Nanobody variants against the multidrug resistance operon repressor

The target was the multidrug resistance operon repressor from Desulfovibrionaceae: MNNKEETIKYMTGRLIRIINKHLRIEEQPIPISEGVELTSSEVHCLQAIGLNEGTNLKSIASVMGVSKSAVSQMVSKLEKKKLVRKDRALDNNKEFLAFLTDSGWEAFNIHQEFHERHMHNLLGRLDEFSDPQIASASAILAVVETVVDERMSEIFSRLK

The starting nanobody, numbered sequentially along its chain, was: QVQLQESGGGLVQPGGSLRLSCAASGFTFGNFSMSWVRQAPGEGREWVSYIRSRGGITYYADSVKGRFTIARDNVKNTLYLLMDSLKSDDTAVYYCARALRYPYAPKFKLFVTVWGQGTQVTVSS

Predicted complex (target, then binder):
């Protein structure tokens, strides 16, 4: 009889292993410049600020999928490293808006180029697959993401 | 303080060549990727070419591939665009740009952090 269920279970196990490997990679410090290293979380925060310049910390937290408290801590660390600055909102002194400094943009560019190298390698490895094969894999991953989103919504609504 | 100053534009006949230069100051040039962007009369800005911070890897828009060459000299803090086999469609203001790629866009997308003032290139017989 057809082993579709076994293939799906195997695929799920592979996905879990990929996630765990990615998490281990993200635990490593990311060298930016002489004497400056960032955690993966700090780099992601720096990227969120650069792509959404002039927005408040709550909005950055929403983009990153973390708490405002976590973003505030990361912004503080980036500010101490002189990669981020905060300015007061126009006509609203209750909120700070986040911006990258010139050194922050430098850090962004250095990290982006490392990621482009890995993406280039992946694209080369996948070039042998047809467009329909890639589209099918993308569709399957979209379903998996939807299931995870539903679980996140259920869990976090109980926590309030 | 952070400045990009282009030069080398001018009037050229179809089939001709030009070399654009861009002098960079006020930042560590060798740590930034760079781009050329052009704007034809009455059009939006169009990405032309992109080069990584240390060189070696370059990208070109399909409209210029095989005719244009981007290069950089990180000792002289200078970005170049060598334009060969010029066509009337290449007439535009050419901007030097400090730029980076948006990593998660489904197609090529630049985020420009610093613009130069532009240099006019006119291809006319």
């Amino acid at each position: 009889m057809n082993n579709k269920e076994e293939t799906i279970k195997y695929m799920t196990g592979r996905l879990i292993r990929i996630i765990n490997k990615h998490l281990r990679i993200e635990e490593q410090p990311i060298p930016i410049s002489e004497g400056v290293e960032l955690t993966s979380s700090e780099v992601h925060c720096l990227q969120a600020i650069g792509l959404n310049e002039g927005t408040n910390l709550k909005s950055i937290a929403s983009v990153m999928g973390v708490s405002k408290s976590a973003v505030s801590q990361m912004v503080s660390k980036l500010e101490k490293k002189k990669l981020v600055r905060k300015d007061r909102a126009l006509d609203n002194n209750k909120e700070f808006l986040a911006f990258l400094t010139d050194s922050g943009w430098e850090a962004f560019n250095i990290h982006q180029e490392f990621h482009e190298r890995h993406m280039h390698n992946l694209l080369g490895r996948l070039d042998e697959f047809s467009d329909p094969q890639i589209a099918s894999a993308s569709a399957i991953l979209a379903v998996v993401e939807t299931v995870v989103d539903e679980r996140m919504s259920e869990i976090f609504s109980r926590l309030k | 303080q952070v400045q990009l100053q282009e030069s080398g534009g001018g009037l050229v006949q179809p089939g001709g060549s030009l070399r654009l230069s861009c002098a960079a100051s006020g930042f560590t040039f060798g740590n930034f990727s760079m781009s050329w962007v052009r704007q034809a009369p009455g059009e939006g800005r169009e990405w032309v070419s992109y080069i990584r911070s240390r060189g070696g890897i370059t990208y070109y828009a399909d409209s210029v591939k095989g005719r244009f060459t981007i290069a950089r000299d990180n000792v002289k803090n200078t970005l170049y665009l060598l334009m060969d086999s010029l066509k009337s469609d290449d007439t535009a203001v050419y901007y030097c740009a400090r730029a980076l790629r948006y990593p998660y866009a489904p197609k090529f997308k630049l985020f420009v952090t610093v613009w130069g003032q532009g240099t006019q290139v006119t291809v006319s017989s």

Every structure and outcome here was computed, and none was measured.

In round 1, the binder mutation Asn31Ile ranked worse than the starting design, the first baseline. Asn31, in CDR1, had hydrogen-bonded to the target's Glu106, which an isoleucine side chain cannot do. The variant could not be placed reliably on the target, so the cause remained uncertain.

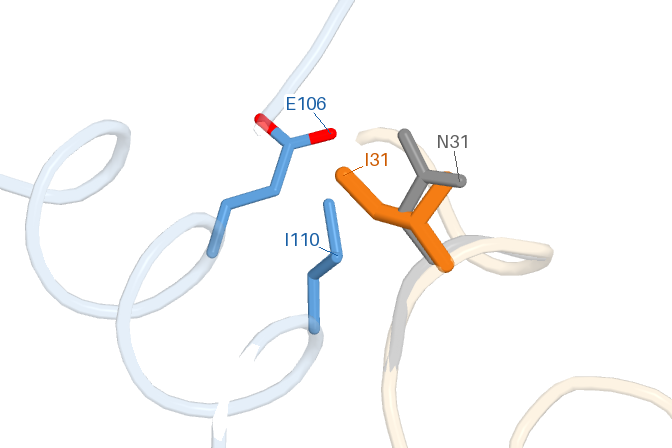
Asn31Ile overlaid on the baseline pose near target Glu106 and Ile110, with the old side chain gray, the new one orange and target residues blue. The close-ups each come from a single predicted structure, whose polar contacts are dashed; the discussion ignores those that don't recur across predictions.

Round 2 tried Arg52Asp in CDR2, which ranked better and became the baseline. Arginine had hydrogen-bonded to the backbone of target Glu113 but sat near the target's positive Arg117. Aspartate removed that repulsion while meeting a like charge of its own in Glu113. Binder Ile57 also settled against Arg117, and binder Tyr59 gained a hydrogen bond to target Glu116. Losing arginine probably mattered more than gaining aspartate.

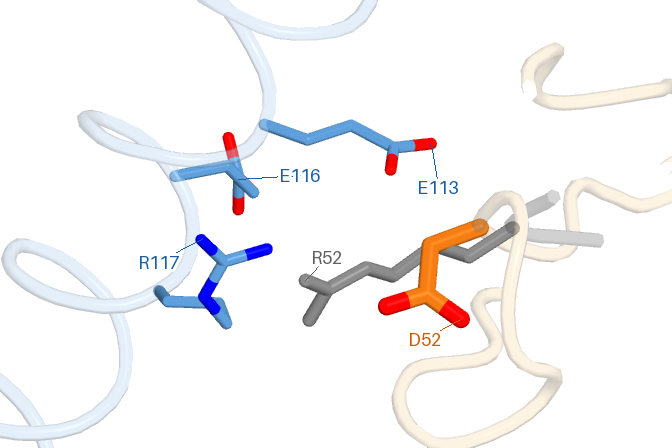
Arg52Asp with target Glu113, Glu116 and Arg117.

Phe111Gly, in CDR3, ranked far worse in round 3 and gave no dependable binding arrangement. Phe111 had touched target Trp105 in the starting design but had no lasting contact in this baseline, so contacts did not explain the drop. Flexible glycine may have unsettled a loop that the ring supported.

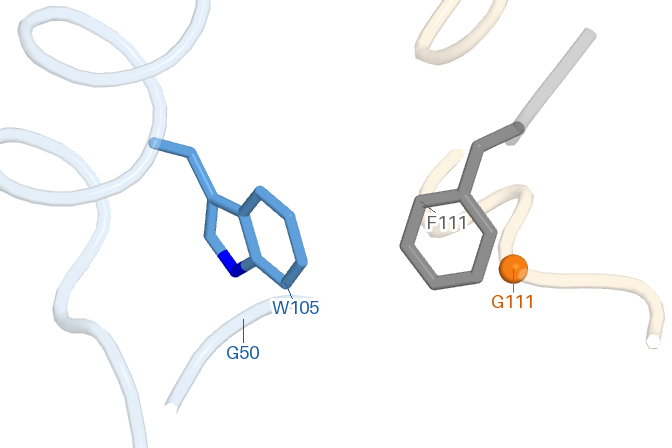
Phe111Gly overlaid on the baseline pose, with target Gly50 and Trp105.

Round 4 repeated Asn31Ile, now with Asp52 present, and it ranked far worse. Asn31 had lain against target Glu106 and Ile110, hydrogen-bonding to the glutamate and, through its backbone, to target Asn109. The variant's placement was again unclear, suggesting that this site needs a polar group despite its hydrophobic neighbor.

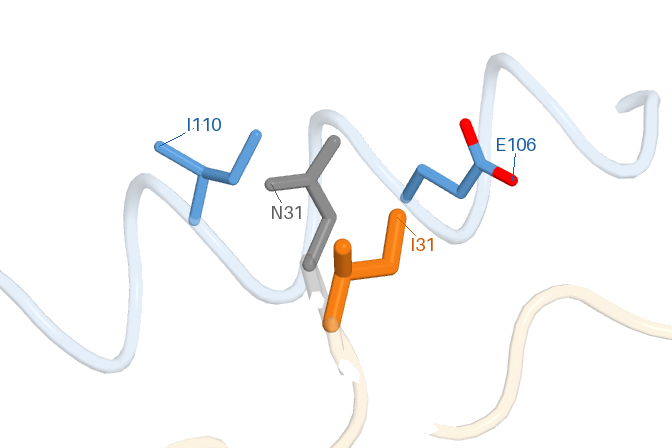
Asn31Ile beside target Glu106 and Ile110.

With Tyr102Asn in CDR3, round 5 ranked better, and the mutation was kept. Tyrosine had rested on target Leu51, whereas asparagine made no persistent contact. Binder Thr28 replaced Asn31 in hydrogen-bonding to target Glu106, and binder Leu100 and Pro103 reached target Gln112 and His115, respectively. Binder Arg98 lost its salt bridge to target Asp102. The smaller residue may have let the loop seat more favorably.

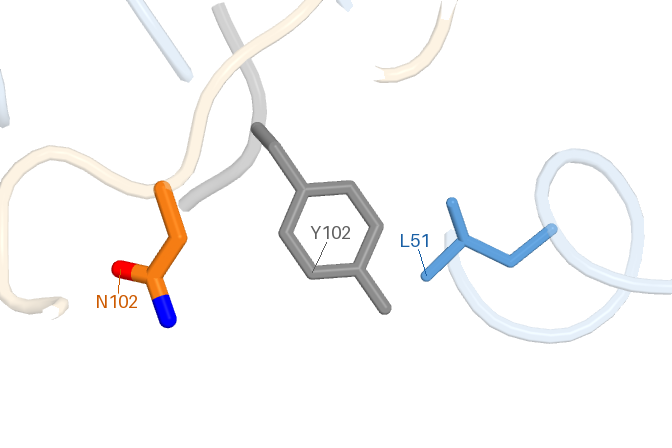
Tyr102Asn beside target Leu51.

Leu100Ile, in round 6, ranked about the same and was not kept. This CDR3 leucine had touched target Trp105, Phe108, Asn109 and Gln112, and isoleucine retained all but Asn109. The largely aromatic patch apparently accepted either hydrophobic shape.

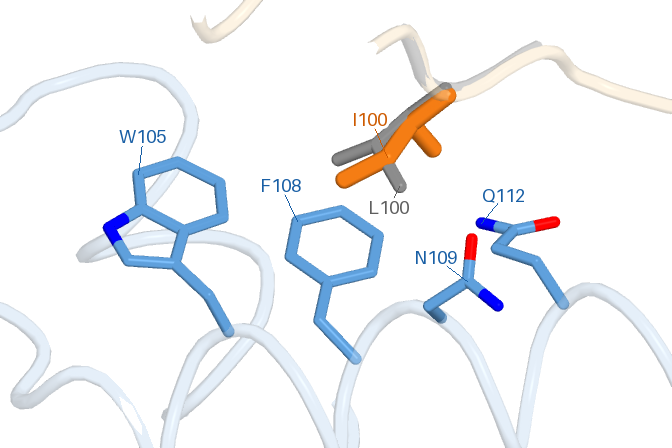
Leu100Ile with target Trp105, Phe108, Asn109 and Gln112.

Round 7 combined Asn31Ile + Arg54Asp and ranked far worse. Asn31 had still touched target Glu106 and bonded through its backbone to target Asn109, while Arg54, in CDR2, had no stable partner. No trustworthy complex emerged. Asn31Ile was the likelier culprit given its earlier results, but this round could not separate the two.

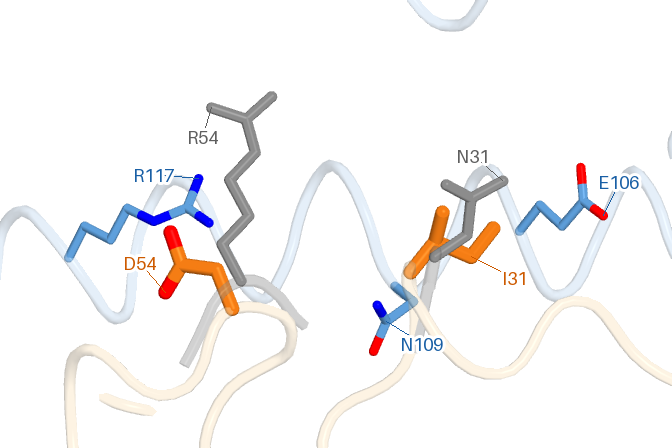
Asn31Ile + Arg54Asp with target Glu106, Asn109 and Arg117.

In round 8, Phe32Arg ranked far worse. The CDR1 phenylalanine had nestled against target Trp105, Glu106 and Asn109, and the variant had no convincing placement. A flexible, charged side chain was probably a poor substitute for a flat ring beside tryptophan.

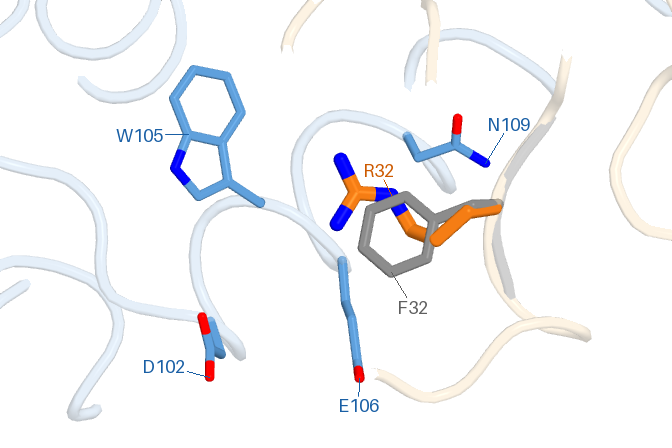
Phe32Arg overlaid on the baseline pose, with target Asp102, Trp105, Glu106 and Asn109.

Ser53Asp + Tyr104Phe ranked far worse in round 9, leaving the binding geometry unresolved. Ser53, in CDR2, had hydrogen-bonded to target Glu113 through both backbone and side chain. Tyr104, in CDR3, had hydrogen-bonded to target His115 and leaned on it and Met119. Aspartate would put one negative charge against another, and phenylalanine lacks tyrosine's hydroxyl, so either mutation could have been responsible.

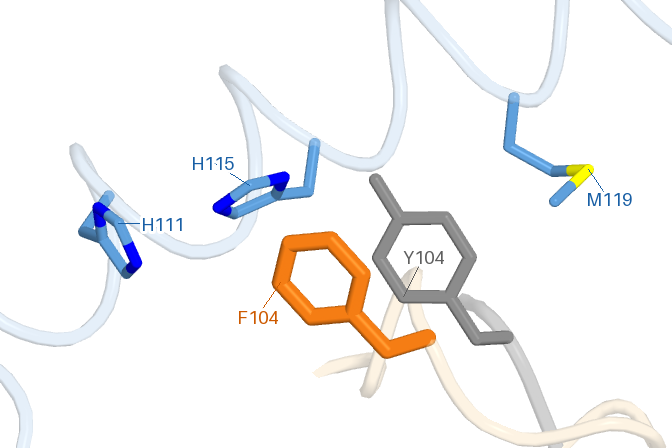
Tyr104Phe overlaid on the baseline pose, with target His111, His115 and Met119.

Round 10 tested Asp52Ile, which ranked level with the baseline and was set aside. Isoleucine replaced the repulsion from target Glu113 with packing. Elsewhere, gains and losses seemed to cancel: binder Arg98 recovered its salt bridge to target Asp102, for example, while binder Ile57 lost touch with target Glu116.

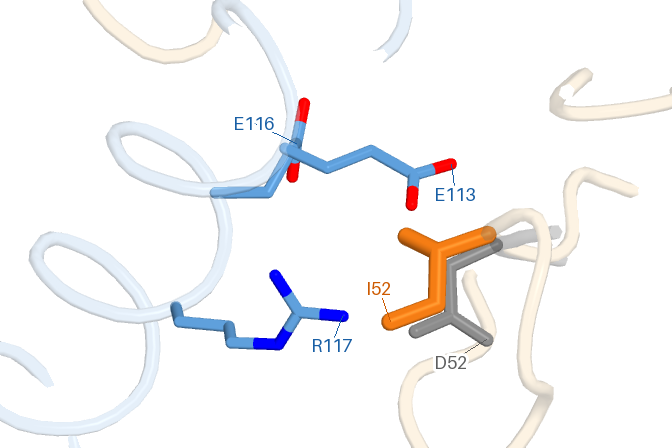
Asp52Ile with target Glu113, Glu116 and Arg117.

Asp52Asn left the ranking essentially unchanged in round 11, so Asp52 stayed. The neutral amide only grazed target Glu113 and Glu116, and binder Tyr50 took over Tyr59's contacts with Glu116. Removing the negative charge at position 52 seemed to offer little by itself.

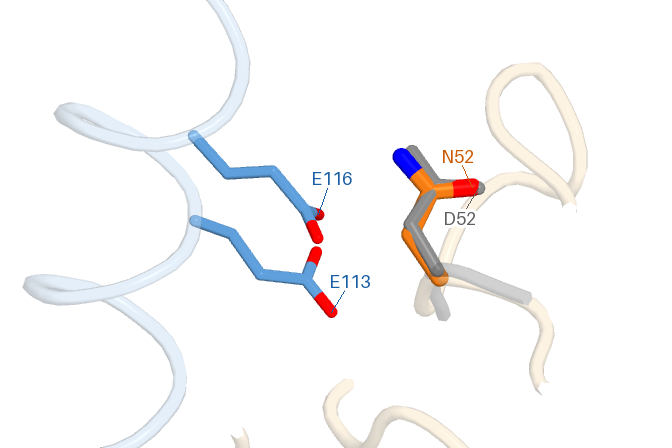
Asp52Asn beside target Glu113 and Glu116.

For round 12, Ser53His + Thr113Met ranked far worse, with no reliable fit to the target. Bulky histidine may have disrupted serine's close hydrogen bonding to target Glu113. Equally, methionine may have crowded target Trp105, where the CDR3 threonine had rested. Neither mutation was tested alone.

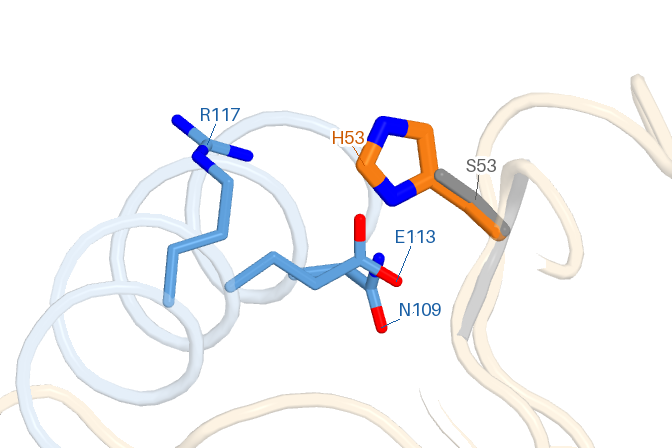
Ser53His overlaid on the baseline pose, with target Asn109, Glu113 and Arg117.

Round 13 paired Asp52Ile + Arg54Asp, ranked better and supplied the new baseline. Ile52 lay against target Glu113, and Asp54 formed a salt bridge with target Arg117, where Arg54 had found no regular partner. Binder Arg101 also gained packing against target Glu116. Because Asp52Ile alone had made no clear difference, the gain pointed to the charge reversal at position 54, at least alongside Ile52.

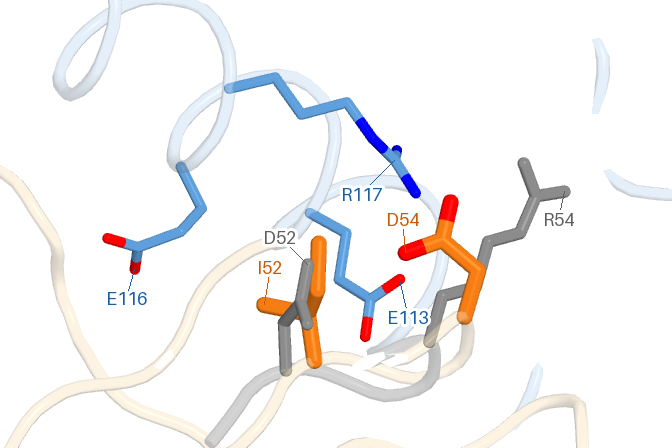
Asp52Ile + Arg54Asp with target Glu113, Glu116 and Arg117.

Ser33Gln + Ile57Lys ranked far worse in round 14 and could not be positioned with confidence. Ser33, in CDR1, had hydrogen-bonded to target Asn109, and Ile57, in CDR2, had lain across target Glu116, Arg117 and His120. Glutamine may have been too long, or lysine may have been repelled by Arg117; the pairing left this open.

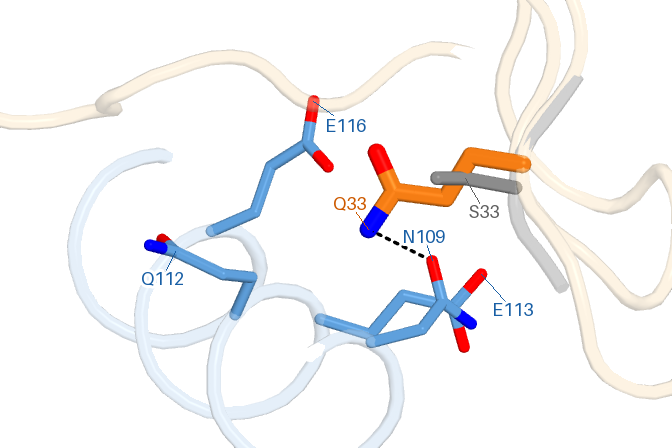
Ser33Gln with target Asn109, Gln112, Glu113 and Glu116.

In round 15, Phe32Arg + Arg101His ranked worse. Arg32 formed a salt bridge with target Asp102 and still touched Trp105 and Glu106, but no longer Asn109, which also lost its bond to the backbone of binder Asn31. In CDR3, His101 made a hydrogen bond to target Glu116 in place of arginine's salt bridge, and the backbone bond to target Gln112 disappeared. The new charge pair apparently did not repay these combined losses.

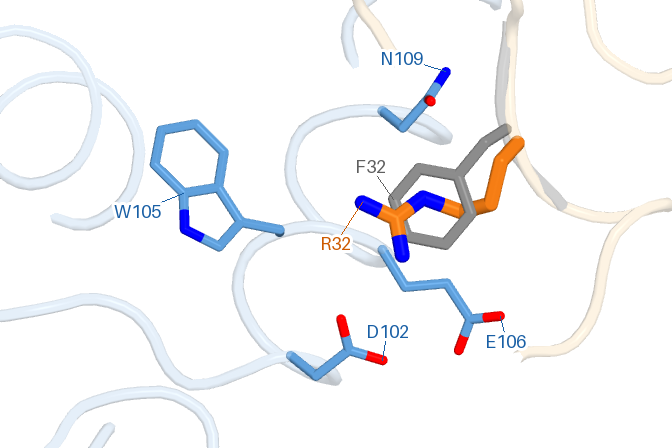
Phe32Arg with target Asp102, Trp105, Glu106 and Asn109.

Round 16 introduced Ile57Asn, which ranked worse. Where isoleucine had spanned target Glu116, Arg117 and His120, asparagine touched only His120. Charged side chains have nonpolar stems, and a hydrophobic residue probably covered them better than a polar amide did.

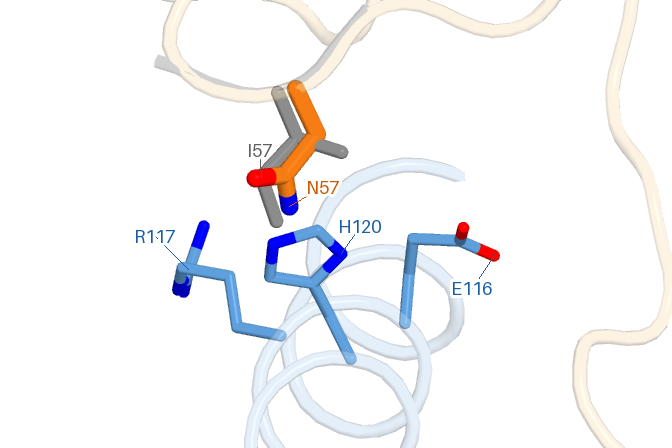
Ile57Asn with target Glu116, Arg117 and His120.

The best design came from round 13 and differed from the start by Arg52Ile + Arg54Asp + Tyr102Asn. It ranked far better than the start, with a moderately confident predicted interface. Its sequence was: QVQLQESGGGLVQPGGSLRLSCAASGFTFGNFSMSWVRQAPGEGREWVSYIISDGGITYYADSVKGRFTIARDNVKNTLYLLMDSLKSDDTAVYYCARALRNPYAPKFKLFVTVWGQGTQVTVSS

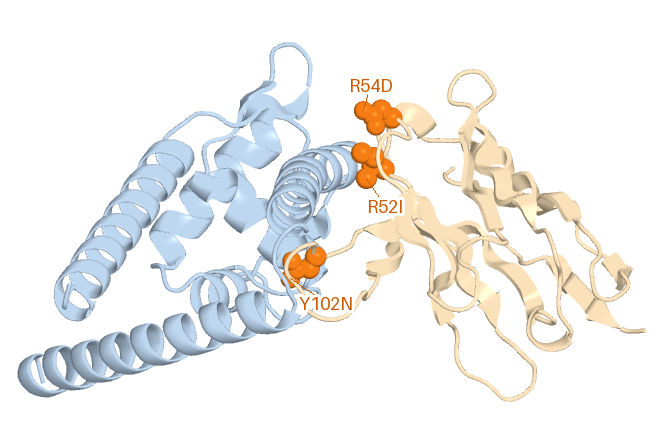
The final complex, with the target pale blue, the binder pale orange and the side chains changed by Arg52Ile + Arg54Asp + Tyr102Asn as orange spheres.

The predictions favored a binder that covers the target's helical face with both hydrophobic and polar groups. Binder Phe32, Leu100, Phe111 and Thr113 gathered around target Trp105, with isoleucine also tolerated at 100. Small polar residues suited binder positions 31, 33 and 53, which hydrogen-bonded to target Glu106, Asn109 and Glu113, respectively. Binder Tyr59 and Arg101 held target Glu116, while binder Pro103 and Tyr104 covered target His115 and Met119. Near target Arg117, the preference was for an acid at binder position 54 and a hydrophobic side chain at 57. Position 52 accepted aspartate, asparagine or isoleucine, and asparagine outranked tyrosine at 102.

The predictions disfavored positive charge near target Arg117 and, in the binder, isoleucine at 31, asparagine at 57 and loss of the rings at 32 or 111. Larger or acidic replacements for the serines at 33 and 53 also looked unfavorable, although that evidence came only from paired mutations.